Substitutions in a nanobody against a Thermoproteus PaREP1 protein

The target is a PaREP1 domain containing protein from Thermoproteus.

Target sequence: MVCERWERLMQQAERQGNKGKALEFKEKLVECLVYQTRSLVAERRLDEAEALIKQGRDVAKKYGIEELSFHLDLAEREIKAIRERRAKATAQSS

Starting nanobody, numbered sequentially rather than by an antibody scheme: QVQLVESGGGLVQAGASLRLSCAASGSTLRLLFGDMGWYRQAPGKQRELVAAISWDGGTTNYADSVKGRFTISRDRAKNMVYLQMNSLKPEDTAVYYCNFRAGWGSVSEDSWGQGTQVTVSS

Modelled complex:
Amino acid sequence: MVCERWERLMQQAERQGNKGKALEFKEKLVECLVYQTRSLVAERRLDEAEALIKQGRDVAKKYGIEELSFHLDLAEREIKAIRERRAKATAQSS
Amino acid sequence: QVQLVESGGGLVQAGASLRLSCAASGSTLRLLFGDMGWYRQAPGKQRELVAAISWDGGTTNYADSVKGRFTISRDRAKNMVYLQMNSLKPEDTAVYYCNFRAGWGSVSEDSWGQGTQVTVSS
């Protein structure tokens, strides 16, 4: 699972009562998920990007991270826009 | 929510320098991956890009009219962006706006500052 190391470290810090480290690892988890999603969309690997968005939404729900949902919503809107442009280009060329 | 506060504007003579600063504030997670930049708008003209800097500081972009004279930089730890404006000309007179852009490609959510006036007299 993408970025799972940061999730495991966050959970471990929470179990140990280390709130500072738990917050740090939560921020790294979000950064990793958003960065990887952005990279996949930039490379036009859209099906992989959508799969990662689904994982990210599960993470956001599990830990109550609204800011992660915000970033994933923007990524999903961009994927939709890319696919619409591709569909129009293909229809005009065929 | 991302909030932006500009400073450093003023009235100067042609050939002088000014340094604009912009402080971005908001949750740490909302500030991730935000590109920042400066736009300007002179009376009767449309707002135009002056300079932009990527979220990681690795890419900068300048309007042709300011290349070689203006430099954008950022301090990611402080969530600050700066515009060093050298060799100012009367045509640089405008309200300068700080921009924070969450997102990328054709989709973004933009935040704007209130603007700071720069006036360059001959």
């Amino acid at each position: 699972m993408v970025c799972e190391r940061w999730e495991r470290l966050m959970q471990q810090a929470e179990r140990q009562g280390n709130k500072g480290k738990a917050l740090e690892f939560k921020e790294k988890l979000v950064e990793c998920l958003v960065y990887q999603t952005r990279s996949l969309v930039a490379e036009r690997r859209l099906d992989e990007a959508e799969a990662l968005i689904k994982q990210g939404r599960d993470v956001a729900k599990k830990y109550g991270i609204e800011e992660l949902s915000f970033h994933l919503d923007l990524a999903e809107r961009e994927i939709k826009a890319i696919r619409e442009r591709r569909a129009k280009a293909t229809a005009q060329s065929s | 929510q991302v909030q932006l506060v500009e400073s450093g504007g003023g009235l100067v003579q042609a050939g002088a320098s000014l340094r604009l600063s912009c402080a971005a504030s908001g949750s740490t997670l909302r500030l991730l991956f935000g590109d920042m930049g400066w736009y300007r708008q002179a009376p009767g003209k449309q707002r135009e890009l002056v300079a932009a800097i990527s979220w990681d500081g690795g890419t900068t972009n300048y309007a042709d009219s300011v290349k070689g004279r203006f430099t954008i930089s950022r301090d990611r730890a402080k969530n600050m962006v700066y515009l060093q404006m050298n060799s100012l000309k009367p045509e640089d007179t405008a309200v300068y706006y700080c921009n924070f852009r969450a997102g990328w490609g054709s989709v973004s959510e933009d935040s704007w500052g209130q603007g700071t006036q720069v006036t360059v007299s001959s």

Every structure and change in binding described here was predicted, and none was measured.

The first mutant put R30Y into the binder's CDR1, and predicted binding went up relative to the starting design. The arginine had rested against the target's F70. The tyrosine kept that contact and also reached target E67, probably because a broad ring fits this surface better than a flexible, charged chain. Nearby, binder S27 gained a hydrogen bond to E67 and binder L32 met target V30, while binder T28 left target E27. This mutant became the working design.

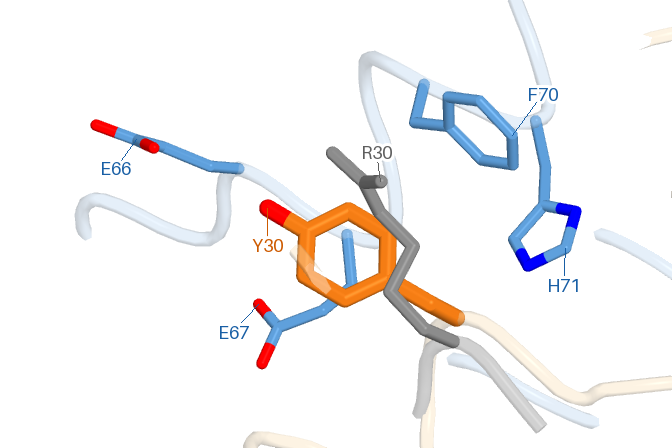
R30Y near target E66, E67, F70 and H71, with the old side chain gray, the new one orange and target residues blue. These views use one predicted model apiece and draw its polar contacts as dashes; only those that persist from model to model count as bonds in the text.

With A102V and V107N together in CDR3, predicted binding weakened sharply. Binder A102 had touched target F70, while V107 had lain against target R77 and E78 and hydrogen bonded to E78 through its backbone. The mutant could not be placed reliably on the target, so there were no new contacts to compare, and either substitution could have been responsible. Neither was kept.

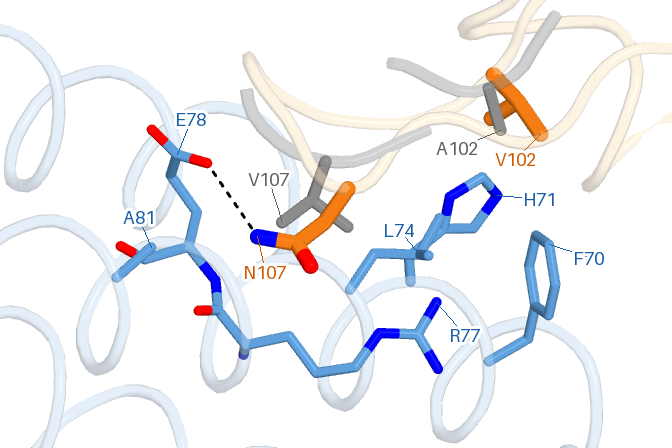
A102V and V107N, shown with target F70, H71, L74, R77, E78 and A81.

Pairing A102V with D110E, also in CDR3, probably left the binder holding the target about as tightly as before. The larger valine touched target L74 as well as F70, and position 110 made no lasting contact as either acid. Target E31 traded binder F33 for W55 in CDR2. The extra hydrophobic contact brought no net benefit, and the working design stayed as it was.

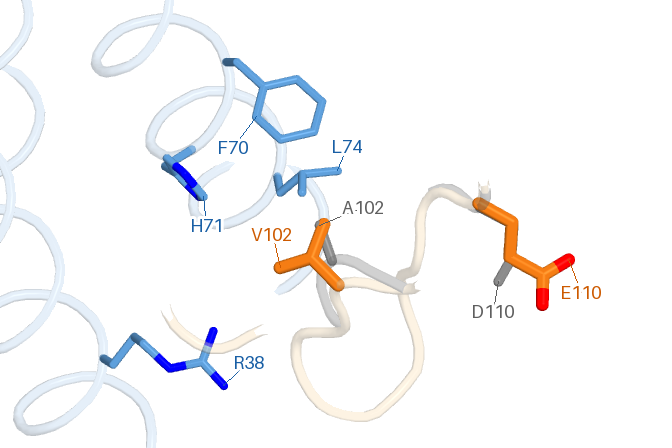
A102V and D110E, shown with target R38, F70, H71 and L74.

Introducing L32R and F33Y into CDR1 greatly lowered the predicted affinity. Binder L32 had covered target V30 and E31, and F33 had spread across target E31, V34, Y35 and R38. No dependable model of the mutant complex emerged. Adding a charge and a hydroxyl to this greasy stretch of loop may have spoiled its fit, though their effects could not be separated. Both were dropped.

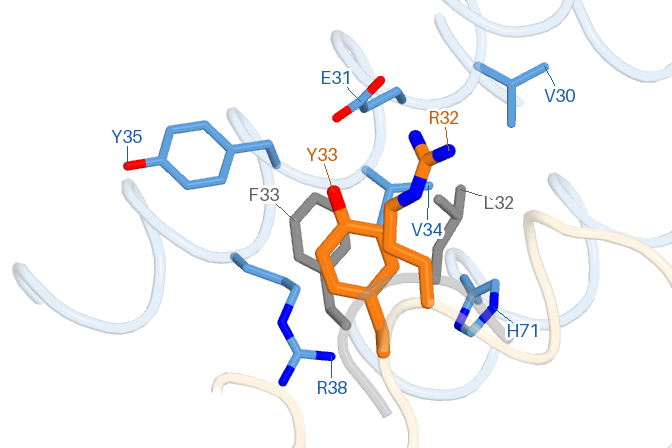
L32R and F33Y beside target V30, E31, V34, Y35, R38 and H71.

Compared with the working design, the mutant carrying Y30I in CDR1 and E109T in CDR3 was probably a much weaker binder. It gave up the ring that lay on target E67 and F70, along with a glutamate that touched target F70 and L74 and formed a salt bridge with R77. Threonine is short and uncharged and cannot replace such a bridge. The mutant's position on the target was uncertain, however, and the loss could not be assigned to either change.

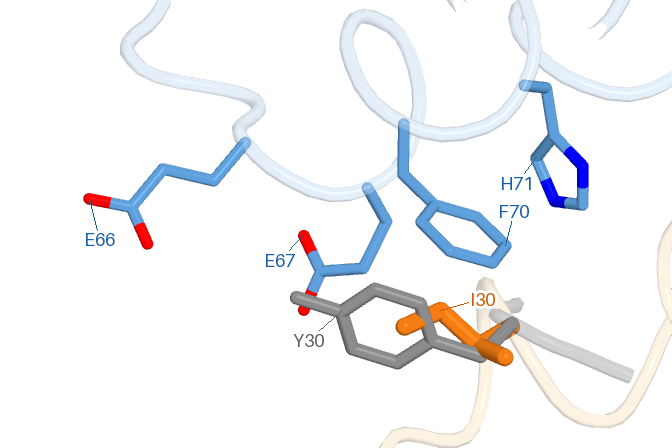
Y30I beside target E66, E67, F70 and H71.

Y30R and A102M on the binder sent predicted binding far below that of the working design. The restored arginine touched target F70 but not E67, and binder L32 lost target V30, undoing gains that had come with the tyrosine. Methionine reached beyond F70 to target H71 and L74. That wider reach evidently did not make up for losing the ring, and the methionine may have carried a cost of its own.

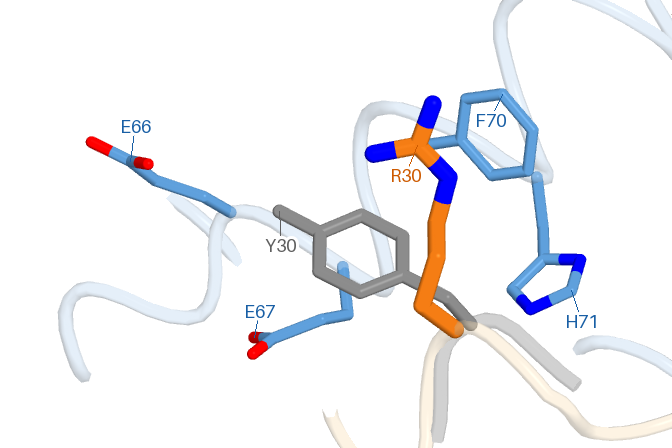
Y30R beside target E66, E67, F70 and H71.

With V107N alone, predicted binding weakened greatly, and the binder again had no well-defined place on the target. The valine had sat against target R77 and E78, whose side chains offer nonpolar stems beneath their charged tips. Asparagine is similar in size but polar, and probably suits those stems poorly. This substitution would have been enough to account for the earlier result with A102V and V107N.

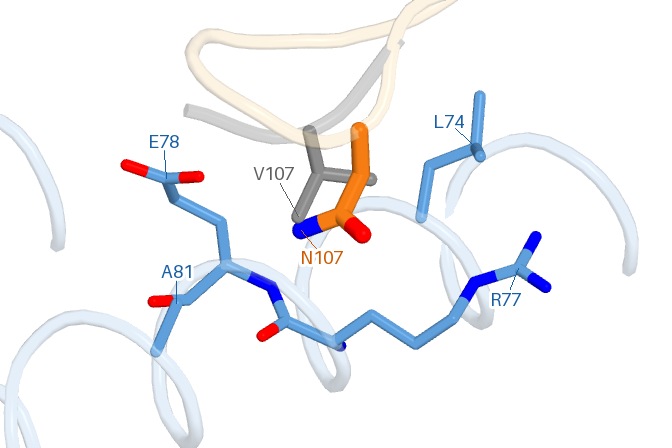
V107N among target L74, R77, E78 and A81.

The CDR1 pair L29K and F33Y probably left the binder gripping the target far less tightly. Binder L29 had nestled among target E27, V30 and E67, with its backbone hydrogen bonded to H71. A lysine might seem a good match for those glutamates, but the mutant gave no trustworthy bound structure. F33Y had now appeared in two such mutants, each time with a leucine swapped for a positive charge, so its own effect remained unknown.

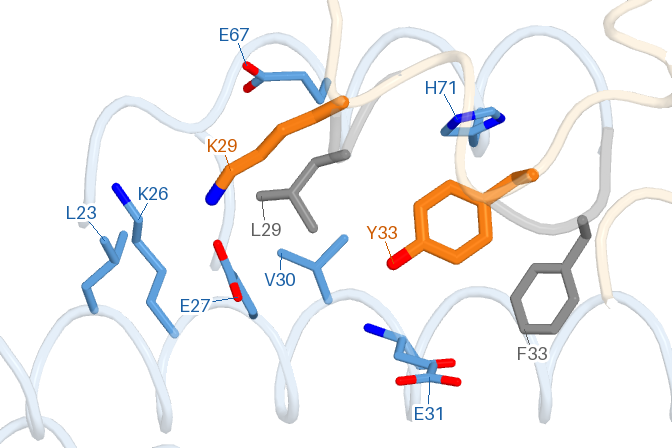
L29K and F33Y, shown with target L23, K26, E27, V30, E31, E67 and H71.

Introducing Y30K and L32M into the same loop cut the predicted affinity severely. The tyrosine on target E67 and F70 and the leucine on target V30 and E31 both gave way to unbranched, flexible chains, and the complex could not be modelled with confidence. The result fitted a preference for a ring at binder position 30, although the methionine may also have contributed.

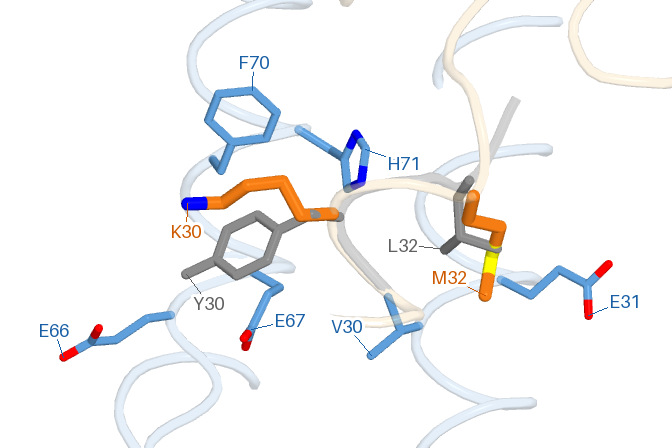
Y30K and L32M, shown with target V30, E31, E66, E67, F70 and H71.

Against the working design, which still differed from the start only by R30Y, the single A102V mutant was probably a far weaker binder. The valine again added target L74 to its contact with F70. In CDR1, however, binder L32 lost target E31, and binder F33 left target Y35 and met H71. The extra bulk may have nudged that loop out of place. The contacts did not explain why the distant-seeming D110E had offset this cost.

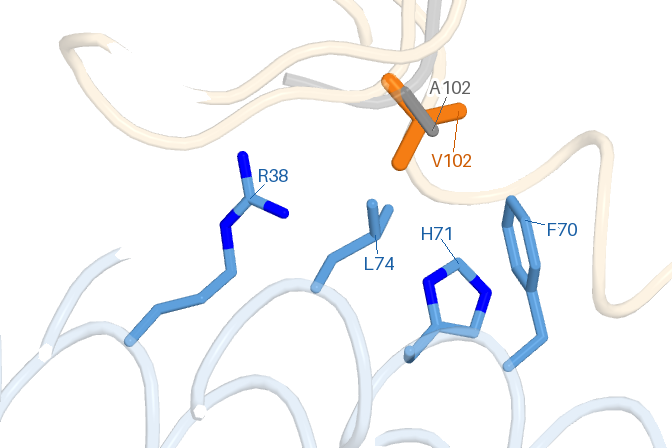
A102V beside target R38, F70, H71 and L74.

S27T on the binder took predicted binding steeply down. This CDR1 serine had both hydrogen bonded to target E67 and fitted closely against it. Threonine kept the hydrogen bond but lost the close fit. Its added methyl group may have been awkward here, though so modest a change in contacts hardly explained so large a drop. The serine stayed.

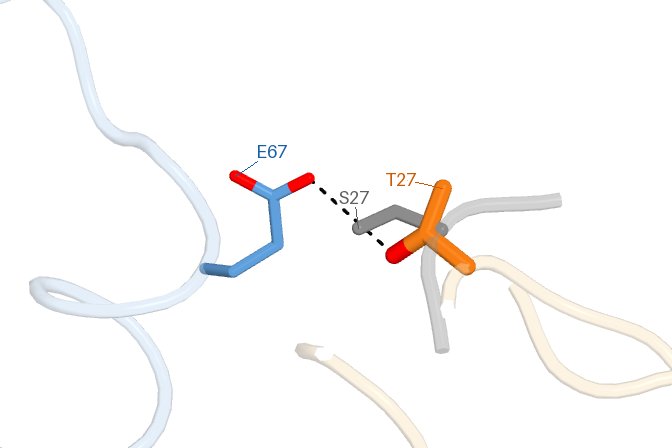
S27T next to target E67.

With G34S in CDR1 and A102V in CDR3, predicted binding improved. Binder position 34 had no lasting contact with the target as either glycine or serine. Position 102 moved from target F70 to L74, and the backbone of binder Y30 gained a hydrogen bond to target H71. Since A102V alone had done badly, the serine made the difference in that background, perhaps by steadying the loop so that the valine could fit. G34S was not tried alone. Both substitutions joined R30Y in the working design.

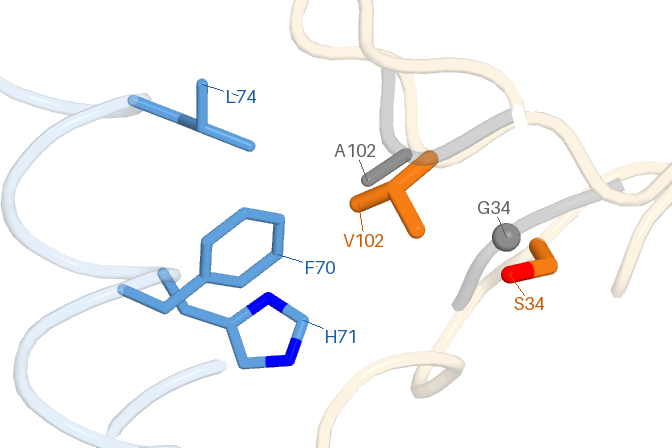
G34S and A102V, shown with target F70, H71 and L74.

L32F probably left the binder attached less tightly than this new working design. The phenylalanine touched target V30 and E31, just as the leucine had, but neighboring binder L29 lost its hold on V30. The larger ring seemed to displace a neighbor without finding any new partner, and the leucine was retained.

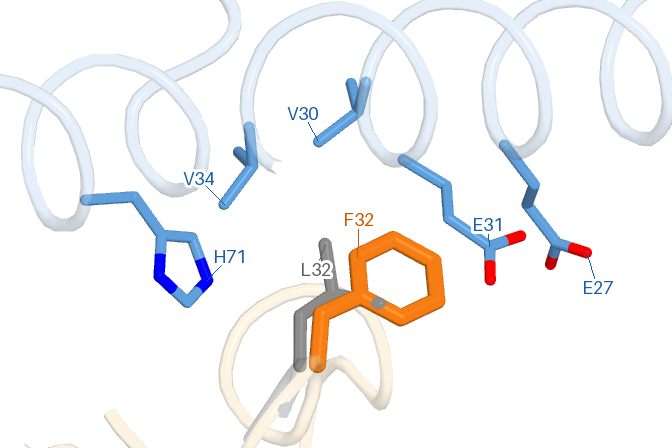
L32F among target E27, V30, E31, V34 and H71.

Introducing F33W into CDR1 lowered the predicted affinity. Tryptophan covered the same target residues as phenylalanine, namely V34, Y35 and R38. Meanwhile binder L32 came off target V30, and the backbone of binder Y30 lost its hydrogen bond to target H71. Making room for the bigger ring probably shifted the rest of the loop, so position 33 remained phenylalanine.

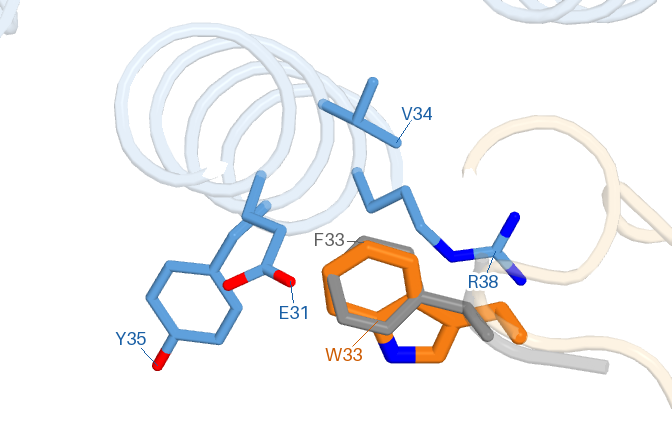
F33W against target E31, V34, Y35 and R38.

Next to the working design, the L29G mutant was probably the weaker binder. Glycine preserved the backbone hydrogen bond to target H71 but gave up the leucine's contacts with target E27, V30 and E67. Binder S27 also loosened against E67, and binder Y30 lost its bond to H71, which binder V102 now touched. The leucine side chain appeared both to fill space and to brace its neighbors.

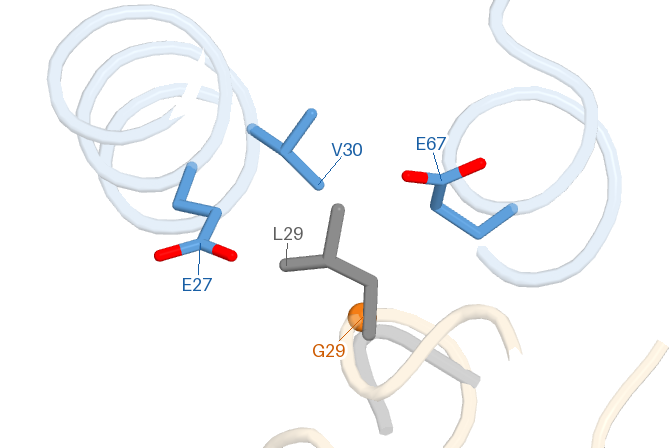
L29G near target E27, V30 and E67.

L29A in CDR1 and G103E in CDR3 brought predicted binding down a long way. Alanine still touched target V30 and E67 and bonded to H71, but no longer reached E27. The glutamate kept the glycine's backbone hydrogen bond to target R38 without forming a salt bridge, while binder W104 left target E78 and met H71. Removing the whole side chain at position 29 had cost less, which cast suspicion on G103E, although it was not tested separately.

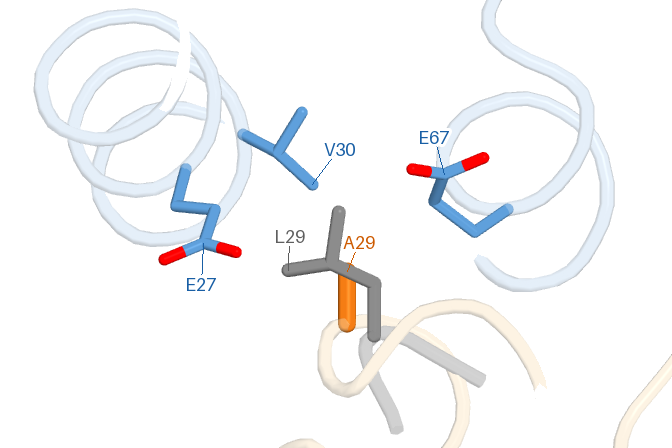
L29A near target E27, V30 and E67.

With L32R alone, predicted binding weakened markedly. The arginine formed salt bridges with target E31 and E67 but abandoned V30. Binder S27 lost its hold on E67 entirely, and binder L29 lost target E27. New contacts from binder F33 to target V30 and H71, and from binder W55 to E31, did not compensate. The salt bridges seem to have come at the expense of a better arrangement of the loop.

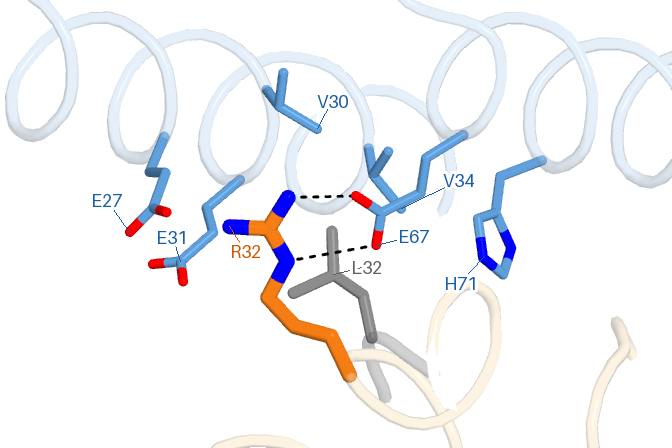
L32R among target E27, V30, E31, V34, E67 and H71.

The best design overall carried R30Y, G34S and A102V. It was predicted to bind far better than the starting nanobody, and its interface was modelled with confidence.

Final sequence: QVQLVESGGGLVQAGASLRLSCAASGSTLYLLFSDMGWYRQAPGKQRELVAAISWDGGTTNYADSVKGRFTISRDRAKNMVYLQMNSLKPEDTAVYYCNFRVGWGSVSEDSWGQGTQVTVSS

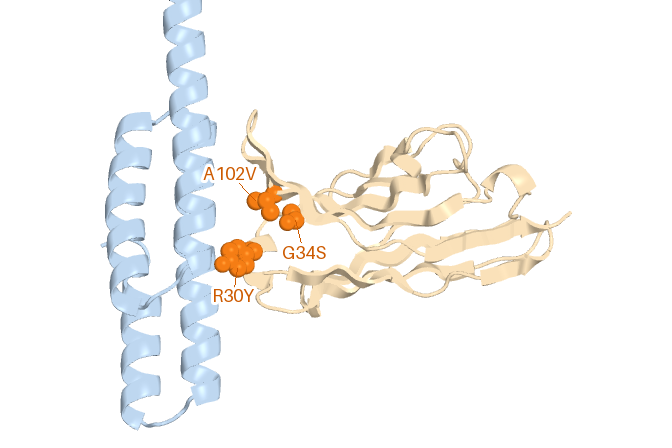
The whole final complex, with the target pale blue, the binder pale orange and the side chains that differ from the start as orange spheres.

On this helical surface, the predictions favor a closely fitted, largely hydrophobic CDR1. They favor serine at binder position 27 to bond with target E67, leucines at 29 and 32 around target V30, tyrosine at 30 against target E67 and F70, and phenylalanine at 33 across target V34, Y35 and R38. In CDR3, valine at 102 against target L74 is favored when serine accompanies it at binder position 34, and a nonpolar valine at 107 suits target L74, R77 and E78.

The modelled interface also rests on the backbone of binder G103 bonding to target R38, W104 lying among target T37, R38, L74, A75 and E78, S106 bonding to target E78 and R85, and E109 pairing with target R77. None of these was varied alone, so their side chain preferences are less certain.

The predictions argue against larger rings at binder positions 32 and 33, threonine at 27, stripping the side chain from 29, and polar asparagine at 107. They also discourage trading the CDR1 leucines for positive charges, despite the target glutamates nearby. A new contact was of little use when the surrounding loop lost its fit.